# Mutating an antibody Fv against a gamma-butyrobetaine hydroxylase-like domain

The target, a gamma-butyrobetaine hydroxylase-like N-terminal domain-containing protein from Betaproteobacteria: MSNEPIPIEIRQLAASRELEINWSDGLVSRFKDAALRRACRCTTCRQLTARHEDIPCPEDIRILSIVPVGSYAMQIGFDDGHDRGIFPWSYLRQLECEA

The starting Fv, with each chain numbered sequentially: VH: QVQLPESGPRLVKPSETLSLTCSVSGESISKRGGYSTWIRQHPGKGLEWIGNIYSGGNTNYSPSLKTRLTISIDTSKNQFYLRLNSATAADTAVYYCARNINEDEDDIIFRQTLSVWGQGTTVTVSS VL: DIVMTQSPLSLPVTPGEPASISCRSSQSHLDSDGPTSVDWYLQKPGQSPQLLIYLVSKRASGVPDRFSGSGSGTYFTLKISRVEAEDVGVYYCMQHLLTLATFGQGTKVEIK

Predicted structure:
């Protein structure tokens, strides 16, 4: 029996620029689009982080696309052109705990 | 009023590919995101979820069918497709397409509730 | 995989009386009464399935209020407060996650 929570519903809230996740265990997470952009782990962002450089992130950034990846993650595209960031459910749960 | 007519050959020979089209009218299959889903129902039996496709092309398949199954989408034609390779008599069923319609203005909702269904098309695989 | 088990599989009813159908999930992702991913569908004779209830308890547009859903954890119920002749058909529960879904076996409701 799986103990890992997975999303039931994901909602991109355009007015507040938040991503809302309803999890299988009943938790509801809300993330600002900008917070997710700063948490991006794409190759470019990993290289910046490895060099201890800030990831550029306008405070008014928007999520443009969300694409499920298999059964374990989603790929998020932002209006600054970054669209290769993969966000596993476990990583999103980690971000919720650290906020 | 969203409509989802299914179409394709109603008789398929064993070992050939079962191919169906769902033509969506009344909404864009790329508008506001969402899942386009195939379901089947064997004669006298219950509903079986087959798989789905998100408008960006990502697919999820029933484990029992995934080795033979391809679901694809053409947003310019507002259609999505089912291909089931190596058909057998066990694939004889009514095939439905279905979608969850996003309800809010600019919000994007990812949820697999099947709010709109096609009328279904019967496919017979004669052996 | 999630398995959804319905009970009863056949439900003869008398019009005007209540009816209850249950659905049990082989897995629960919730330990509380929070939101869950169970929908209910009705397939009337000769028709395509139609959505009745989504997210455990929310009625779809146009569905009469004699239909209600409840449940949490692994156990979910659809109730019809006063069965009408037009309510005959096969009722299915469906549990879904973002990327997968599973139907129950169906419950055939028919007039005695």
């Amino acid at each position: 029996m799986s103990n890992e929570p997975i999303p039931i519903e994901i909602r991109q809230l355009a007015a507040s620029r938040e991503l809302e996740i309803n999890w299988s265990d009943g938790l509801v997470s809300r993330f600002k689009d900008a917070a997710l952009r700063r948490a991006c782990r794409c190759t470019t962002c990993r290289q910046l982080t490895a060099r201890h450089e800030d990831i550029p992130c306008p405070e008014d950034i928007r999520i443009l696309s969300i694409v499920p990846v298999g059964s374990y993650a989603m790929q998020i595209g932002f209006d600054d052109g970054h669209d290769r960031g993969i966000f596993p459910w476990s990583y999103l749960r980690q971000l919720e705990c650290e906020a | 009023q969203v409509q989802l007519p299914e179409s394709g050959p109603r008789l398929v020979k064993p070992s050939e590919t079962l191919s169906l089209t769902c033509s969506v009218s009344g909404e864009s299959i790329s508008k506001r995101g969402g899942y386009s889903t195939w379901i089947r129902q064997h004669p006298g039996k219950g509903l079986e979820w087959i798989g789905n496709i998100y408008s960006g092309g990502n697919t999820n398949y029933s484990p029992s069918l995934k080795t033979r199954l391809t679901i694809s989408i053409d947003t310019s034609k507002n259609q999505f497709y089912l291909r089931l390779n190596s058909a057998t008599a066990a694939d004889t069923a009514v095939y439905y397409c279905a979608r969850n319609i996003n309800e809010d203005e600019d919000d994007i909702i990812f949820r697999q509730t099947l709010s709109v269904w096609g009328q279904g098309t019967t496919v017979t695989v004669s052996s | 995989d999630i398995v959804m088990t319905q009970s009863p599989l056949s439900l003869p009813v008398t019009p005007g009386e209540p009816a209850s159908i249950s659905c049990r999930s082989s897995q629960s992702h919730l330990d509380s009464d929070g939101p869950t991913s169970v929908d209910w569908y009705l397939q009337k004779p000769g028709q395509s399935p139609q959505l009745l209830i989504y997210l455990v308890s929310k009625r779809a547009s146009g569905v009469p209020d004699r239909f209600s859903g409840s449940g949490s954890g692994t156990y979910f119920t659809l109730k019809i407060s006063r069965v009408e002749a037009e309510d005959v058909g096969v009722y299915y529960c469906m549990q879904h996650l973002l990327t997968l879904a599973t139907f129950g076996q169906g419950t055939k409701v028919e007039i005695k």

The site centered on two target strands, Ile8 to Leu13 and Leu64 to Val69, and adjoining loops. Heavy CDR-H3 ran along the first strand, making backbone hydrogen bonds, while heavy Tyr54 lay against the second. The light chain met the target around Ile6 to Ile8, Ser24 and Asp25. All structures and binding effects here are computed estimates that only experiments could confirm.

## Heavy F110L

Heavy F110L was predicted to boost binding greatly. In CDR-H3, Phe110 had packed against target Ile10 and Ile66. Leucine kept the backbone hydrogen bond to Ile10 but packed against Ile66 and Pro68, so a smaller aliphatic side chain may fit this hydrophobic patch better. This became the best design so far.

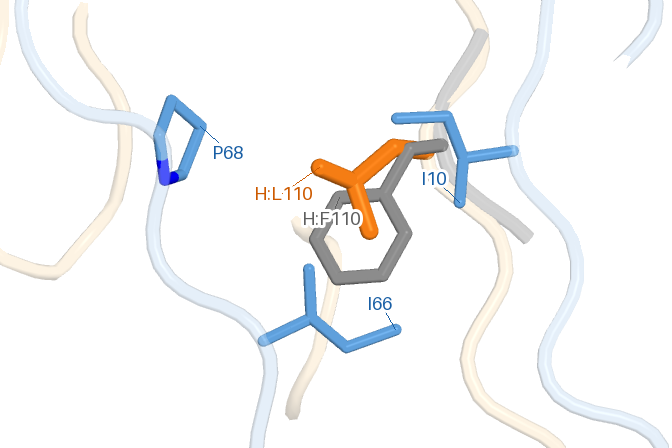
Heavy F110L near target Ile10, Ile66 and Pro68, with the old side chain gray, the new one orange and target residues blue. Dashes in these pictures mark polar contacts in a single prediction; the text goes by what most predictions agree on, which may be fewer bonds.

## Light D31Y and T99L

The calculation strongly disfavored light D31Y with T99L. In CDR-L1, Asp31 had hydrogen-bonded to target Asn3, whereas tyrosine only grazed the area. In CDR-L3, Leu99 added target Gly70 to threonine's contact with Ser71. Light Ser37 lost target Ile8, and light Leu98 lost both its packing and its backbone bond with Pro7, suggesting a wider loosening. Neither mutation was kept.

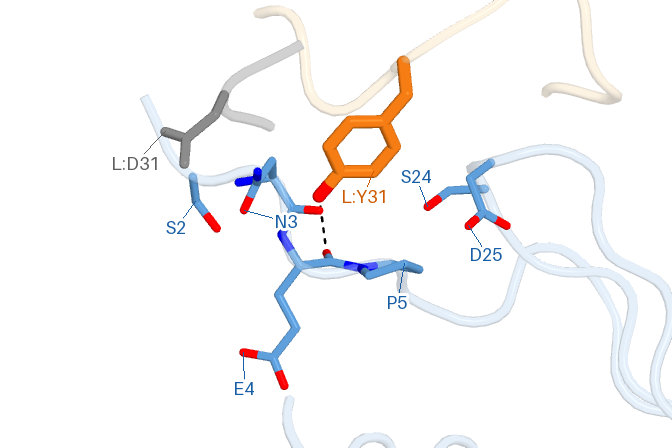
Light D31Y near target Ser2, Asn3 and Glu4, with the old binder superposed on the new pose.

## Heavy D107E and light L97Y

Heavy D107E with light L97Y was expected to be a much weaker binder. Heavy Asp107 had packed on target Gln12 and Leu13 and hydrogen-bonded to the Ala14 backbone, while light Leu97 lay on target Ile6. Both replacements were larger and may have crowded the interface, but the variant could not be placed reliably.

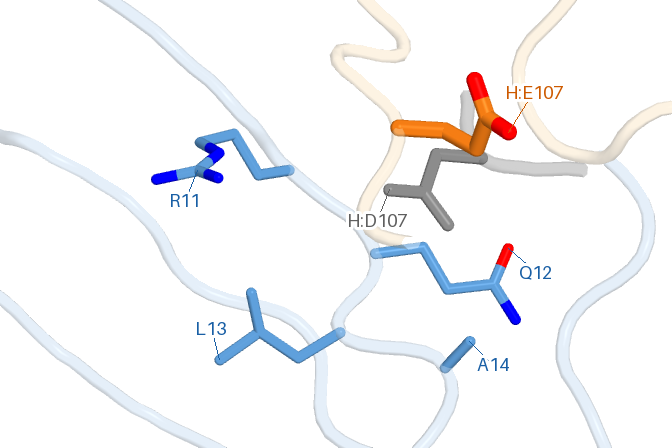
Heavy D107E beside target Gln12, Leu13 and Ala14.

## Heavy I109S and light L98N

The predicted effect of heavy I109S with light L98N was strongly negative, and no dependable pose emerged. Heavy Ile109 had rested on target Arg11. Light Leu98 had packed against target Pro7, Ile10 and Trp89. Small polar replacements probably gave up useful nonpolar surface at either position or both.

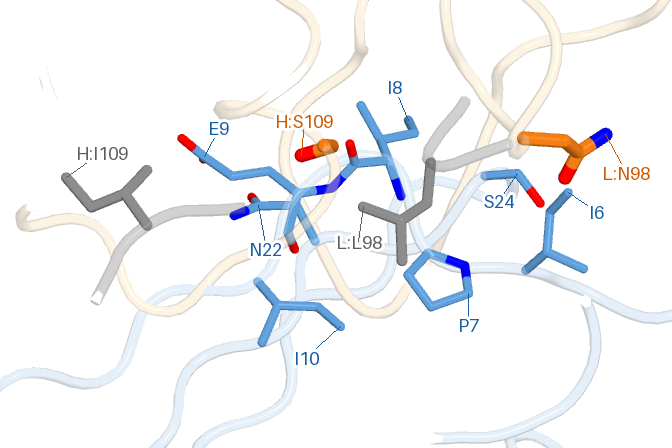
Light L98N and heavy I109S superposed on the earlier pose, near target Pro7, Glu9 and Ile10.

## Heavy L110Q and R111L

Heavy L110Q with R111L was far inferior by the score, and its placement was uncertain. Glutamine put a polar amide where leucine had met target Ile66 and Pro68. Replacing heavy Arg111 removed a like charge near target Arg11, but also the salt bridge to Glu9. Either the amide or the missing bridge could explain the result.

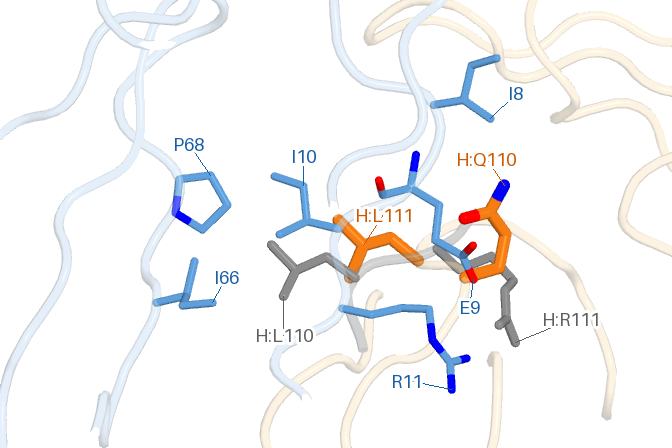
Heavy L110Q and R111L superposed on the earlier pose, near target Glu9, Ile66 and Pro68.

## Light S32T and L98V

Light S32T with L98V was predicted to diminish binding sharply, leaving no trustworthy pose. Light Ser32 had only brushed target Asp25, so suspicion fell on position 98. Valine is hydrophobic but may be too short to reproduce leucine's packing, although the pairing left this unproven.

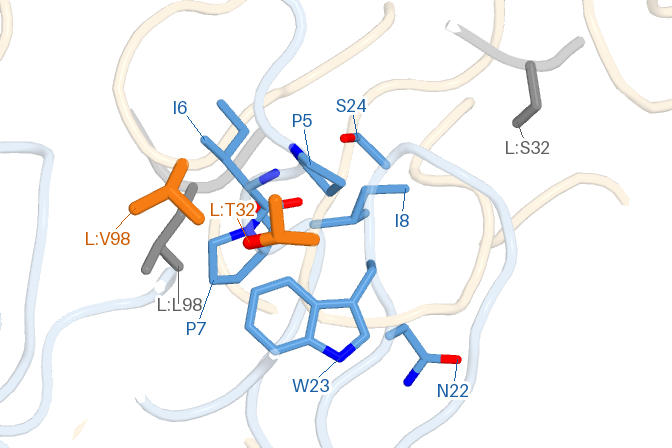
Light L98V and S32T superposed on the earlier pose, near target Ile6, Pro7 and Ser24.

## Heavy Y35F and light L98Q

Heavy Y35F with light L98Q was also heavily disfavored by the calculation, with the complex unresolved. In CDR-H1, Tyr35 had made only glancing contact with target Pro68. Glutamine had the length that valine lacked, but its polarity probably suited the hydrophobic site of light Leu98 poorly. The lost tyrosine hydroxyl could also have contributed.

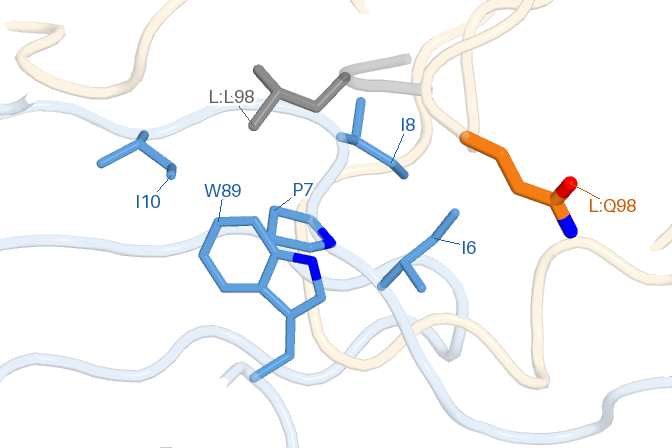
Light L98Q superposed on the earlier pose, near target Pro7, Ile10 and Trp89.

## Heavy D107S

Heavy D107S was expected to be a weaker binder. The pose changed, and serine hydrogen-bonded to target Glu9 in place of aspartate's contacts with Gln12, Leu13 and Ala14. The shorter side chain may have been unable to secure this end of CDR-H3.

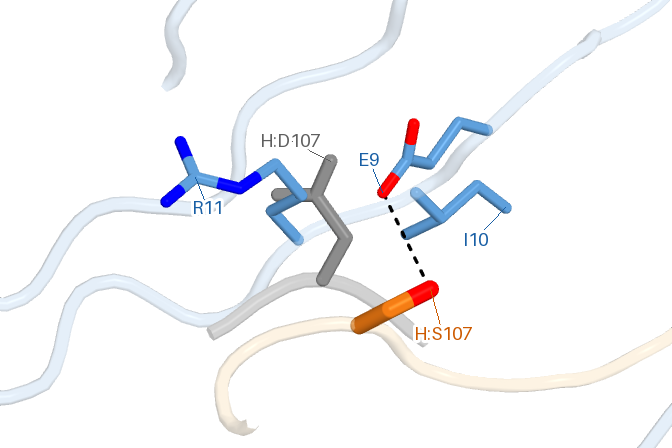
Heavy D107S near target Glu9, Ile10 and Arg11, with the old binder superposed on the new pose.

## Heavy I108G

For heavy I108G, the predicted effect was large and negative, with no credible pose. Isoleucine had packed against target Gln12 and shared a backbone hydrogen bond with it. Glycine can still make such a bond, but it offers no side chain for packing, and its flexibility probably undermined the strand pairing.

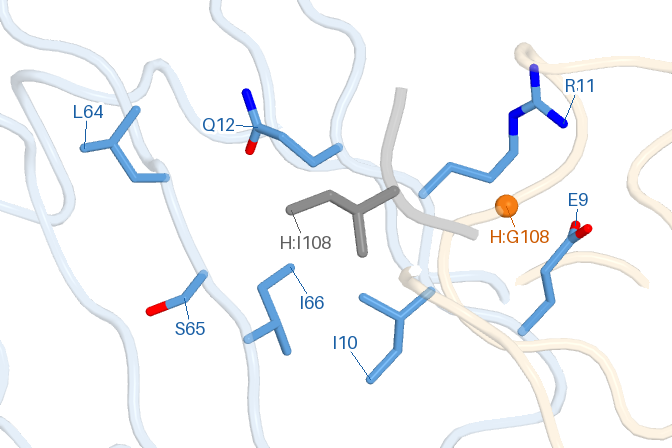
Heavy I108G superposed on the earlier pose, near target Gln12, Leu64 and Ile66.

## Heavy N58K

Heavy N58K, in CDR-H2, was predicted to diminish binding severely and gave no reliable placement. Asparagine had sat at the margin of target Pro68 and Gly70, a contact too slight to explain the result. Perhaps a long, charged side chain could not be accommodated there.

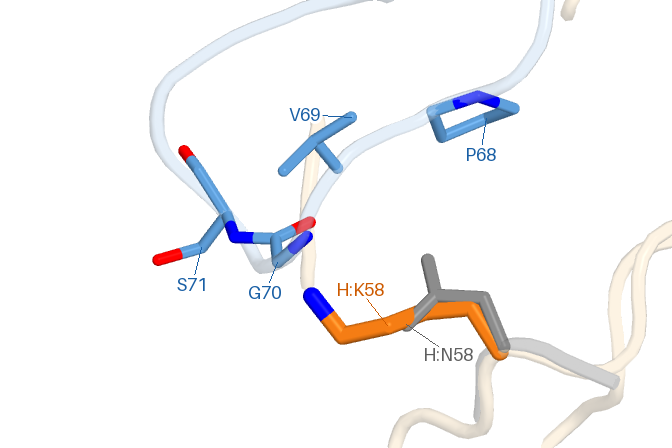
Heavy N58K superposed on the earlier pose, near target Pro68, Val69 and Gly70.

## Heavy I109H and light D31N

Heavy I109H with light D31N was markedly inferior by the score, and its pose was doubtful. Histidine put a polar ring where isoleucine had packed on target Arg11, while asparagine neutralized the light-chain partner of target Asn3. Their effects could not be separated.

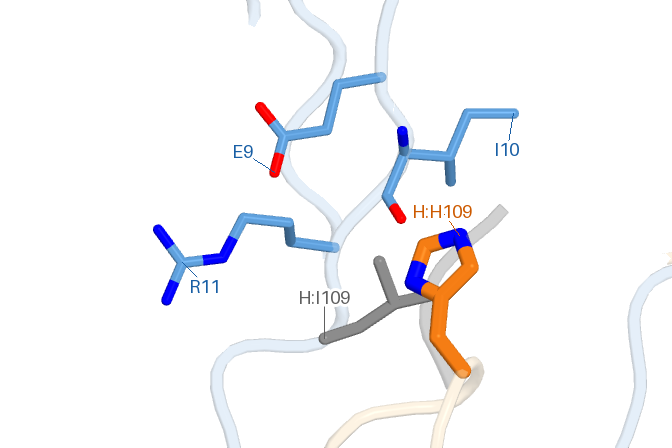
Heavy I109H beside target Glu9, Ile10 and Arg11.

## Light S37N and L97K

The calculation disfavored light S37N with L97K. Light Ser37 had packed on target Ile8, which asparagine scarcely reached. Lysine preserved leucine's contact with target Ile6, and heavy Asp107 gained a salt bridge to target Arg11. That gain evidently fell short, perhaps outweighed by looser packing at Ile8 or a charge beside Ile6.

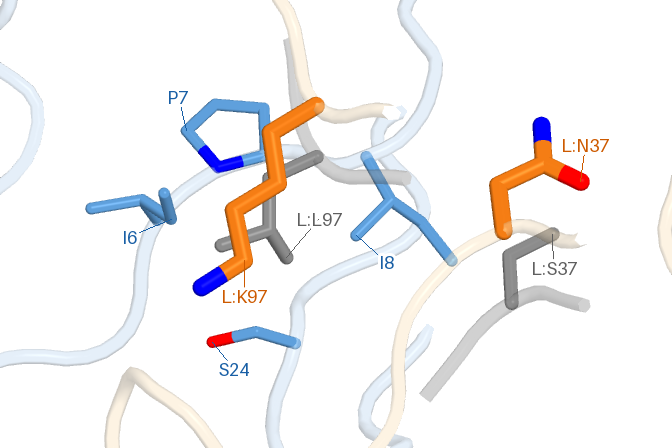
Light L97K and S37N near target Ile6, Pro7 and Ile8.

## Light L97S and T99L

Light L97S with T99L was expected to be a stronger binder. Serine gave up steady contact with target Ile6, leucine retained threonine's contact with Ser71, and light Leu55 now packed on target Ile8. Redistributing bulk within CDR-L3 may have seated the light chain better, though neither mutation could be credited alone. Both entered the best design so far.

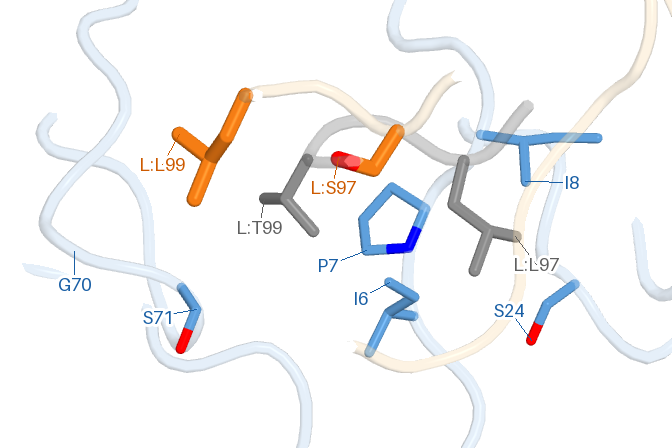
Light T99L and L97S near target Ile6, Gly70 and Ser71.

## Light D31Y

On this background, light D31Y alone had a negative predicted effect. Neither aspartate nor tyrosine held a steady target contact, and heavy Arg32 gained packing on target Leu64, so the contacts did not explain the decline. Tyrosine may also have contributed to the earlier result with T99L.

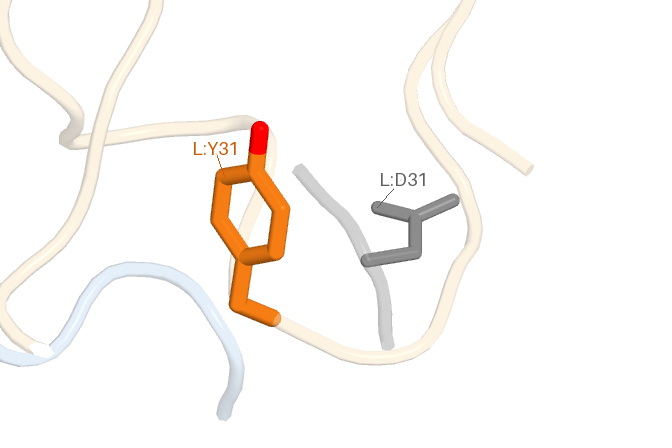
Light D31Y, with the old binder superposed on the new pose and no target residue close enough to draw.

## Heavy D107N and light D33S

Heavy D107N with light D33S was favored by the calculation. Asparagine, similar in shape to aspartate, preserved the contacts with target Gln12, Leu13 and Ala14. Light residue 33 went from skimming target Ile6 to skimming Ser24. Heavy Asn58 now packed on target Pro68 and hydrogen-bonded to the Gly70 backbone, and light Ser97 reached Ile6, while light Leu55 lost Ile8 and light Leu98 lost Trp89. Shedding negative charge near an acidic stretch of the target may have helped. Both mutations were carried forward.

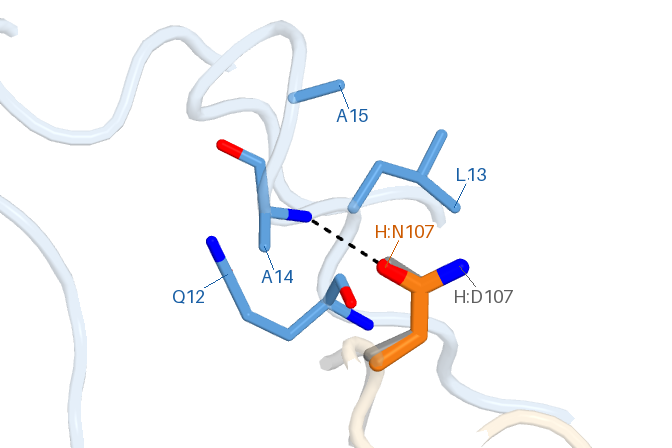
Heavy D107N beside target Gln12, Leu13 and Ala14.

## Heavy N107D and L110I

Heavy N107D with L110I was essentially level by the score. Aspartate kept target Leu13 and Ala14 but lost Gln12, and isoleucine kept Ile66 and the Ile10 backbone bond but lost Pro68. Heavy Asn58 released target Pro68 and Gly70, and light Leu99 released Ile6, while light Leu98 regained Trp89. These similarly sized substitutions seemed tolerated together, but were not adopted.

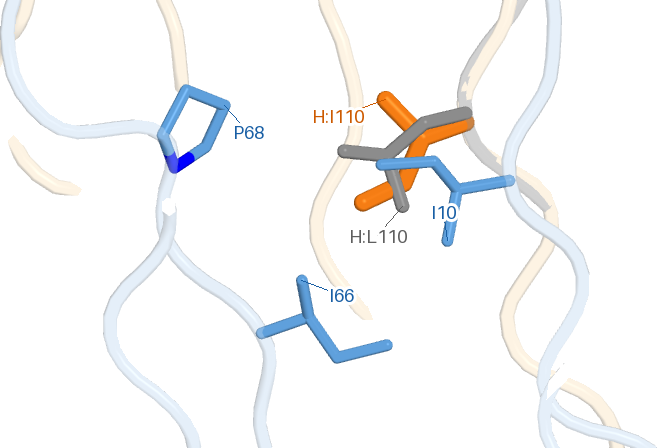
Heavy L110I near target Ile10, Ile66 and Pro68.

## What this target wants from a binder

The best design overall carried heavy F110L and D107N with light D33S, L97S and T99L. It had a confidently modelled interface and was predicted to bind far better than the start.

Its sequences: VH: QVQLPESGPRLVKPSETLSLTCSVSGESISKRGGYSTWIRQHPGKGLEWIGNIYSGGNTNYSPSLKTRLTISIDTSKNQFYLRLNSATAADTAVYYCARNINEDEDNIILRQTLSVWGQGTTVTVSS VL: DIVMTQSPLSLPVTPGEPASISCRSSQSHLDSSGPTSVDWYLQKPGQSPQLLIYLVSKRASGVPDRFSGSGSGTYFTLKISRVEAEDVGVYYCMQHSLLLATFGQGTKVEIK

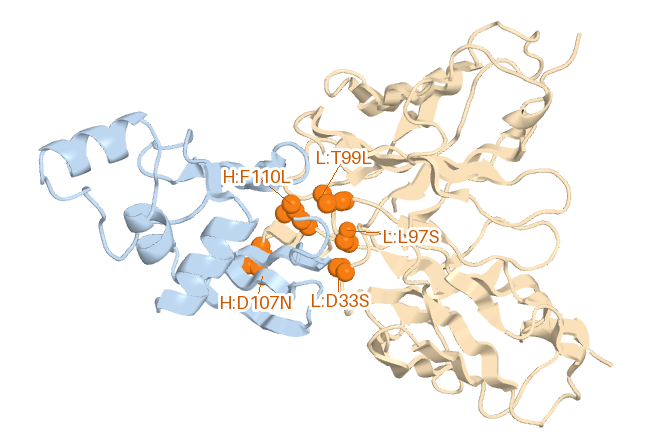
The final complex, with the target pale blue, the binder pale orange and side chains differing from the start as orange spheres.

The predictions favored a CDR-H3 paired with the backbone of target Ile10 and Gln12. Heavy 110 was best served by an aliphatic side chain against target Ile66 and Pro68, with leucine preferred to phenylalanine. Heavy 107 suited asparagine or aspartate, which reached the Ala14 backbone. Heavy Ile108 and Ile109 supplied packing on target Gln12 and Arg11, and heavy Arg111 supplied the salt bridge to Glu9.

Along the other strand, heavy Tyr54, never varied, packed on target Ile66 to Pro68, and the compact heavy Asn58 hydrogen-bonded to the Gly70 backbone. In the light chain, the predictions favored Leu98 against target Pro7 and Ile10, flanked by Ser97 and Leu99, with a small Ser37 beside target Ile8.

The clearest mutations to avoid, each disfavored on its own, were heavy D107S, I108G and N58K, and light D31Y. Paired mutations also argued, less conclusively, against shortening light Leu98, putting polar residues there or at heavy 109 or 110, and removing the heavy Arg111 salt bridge.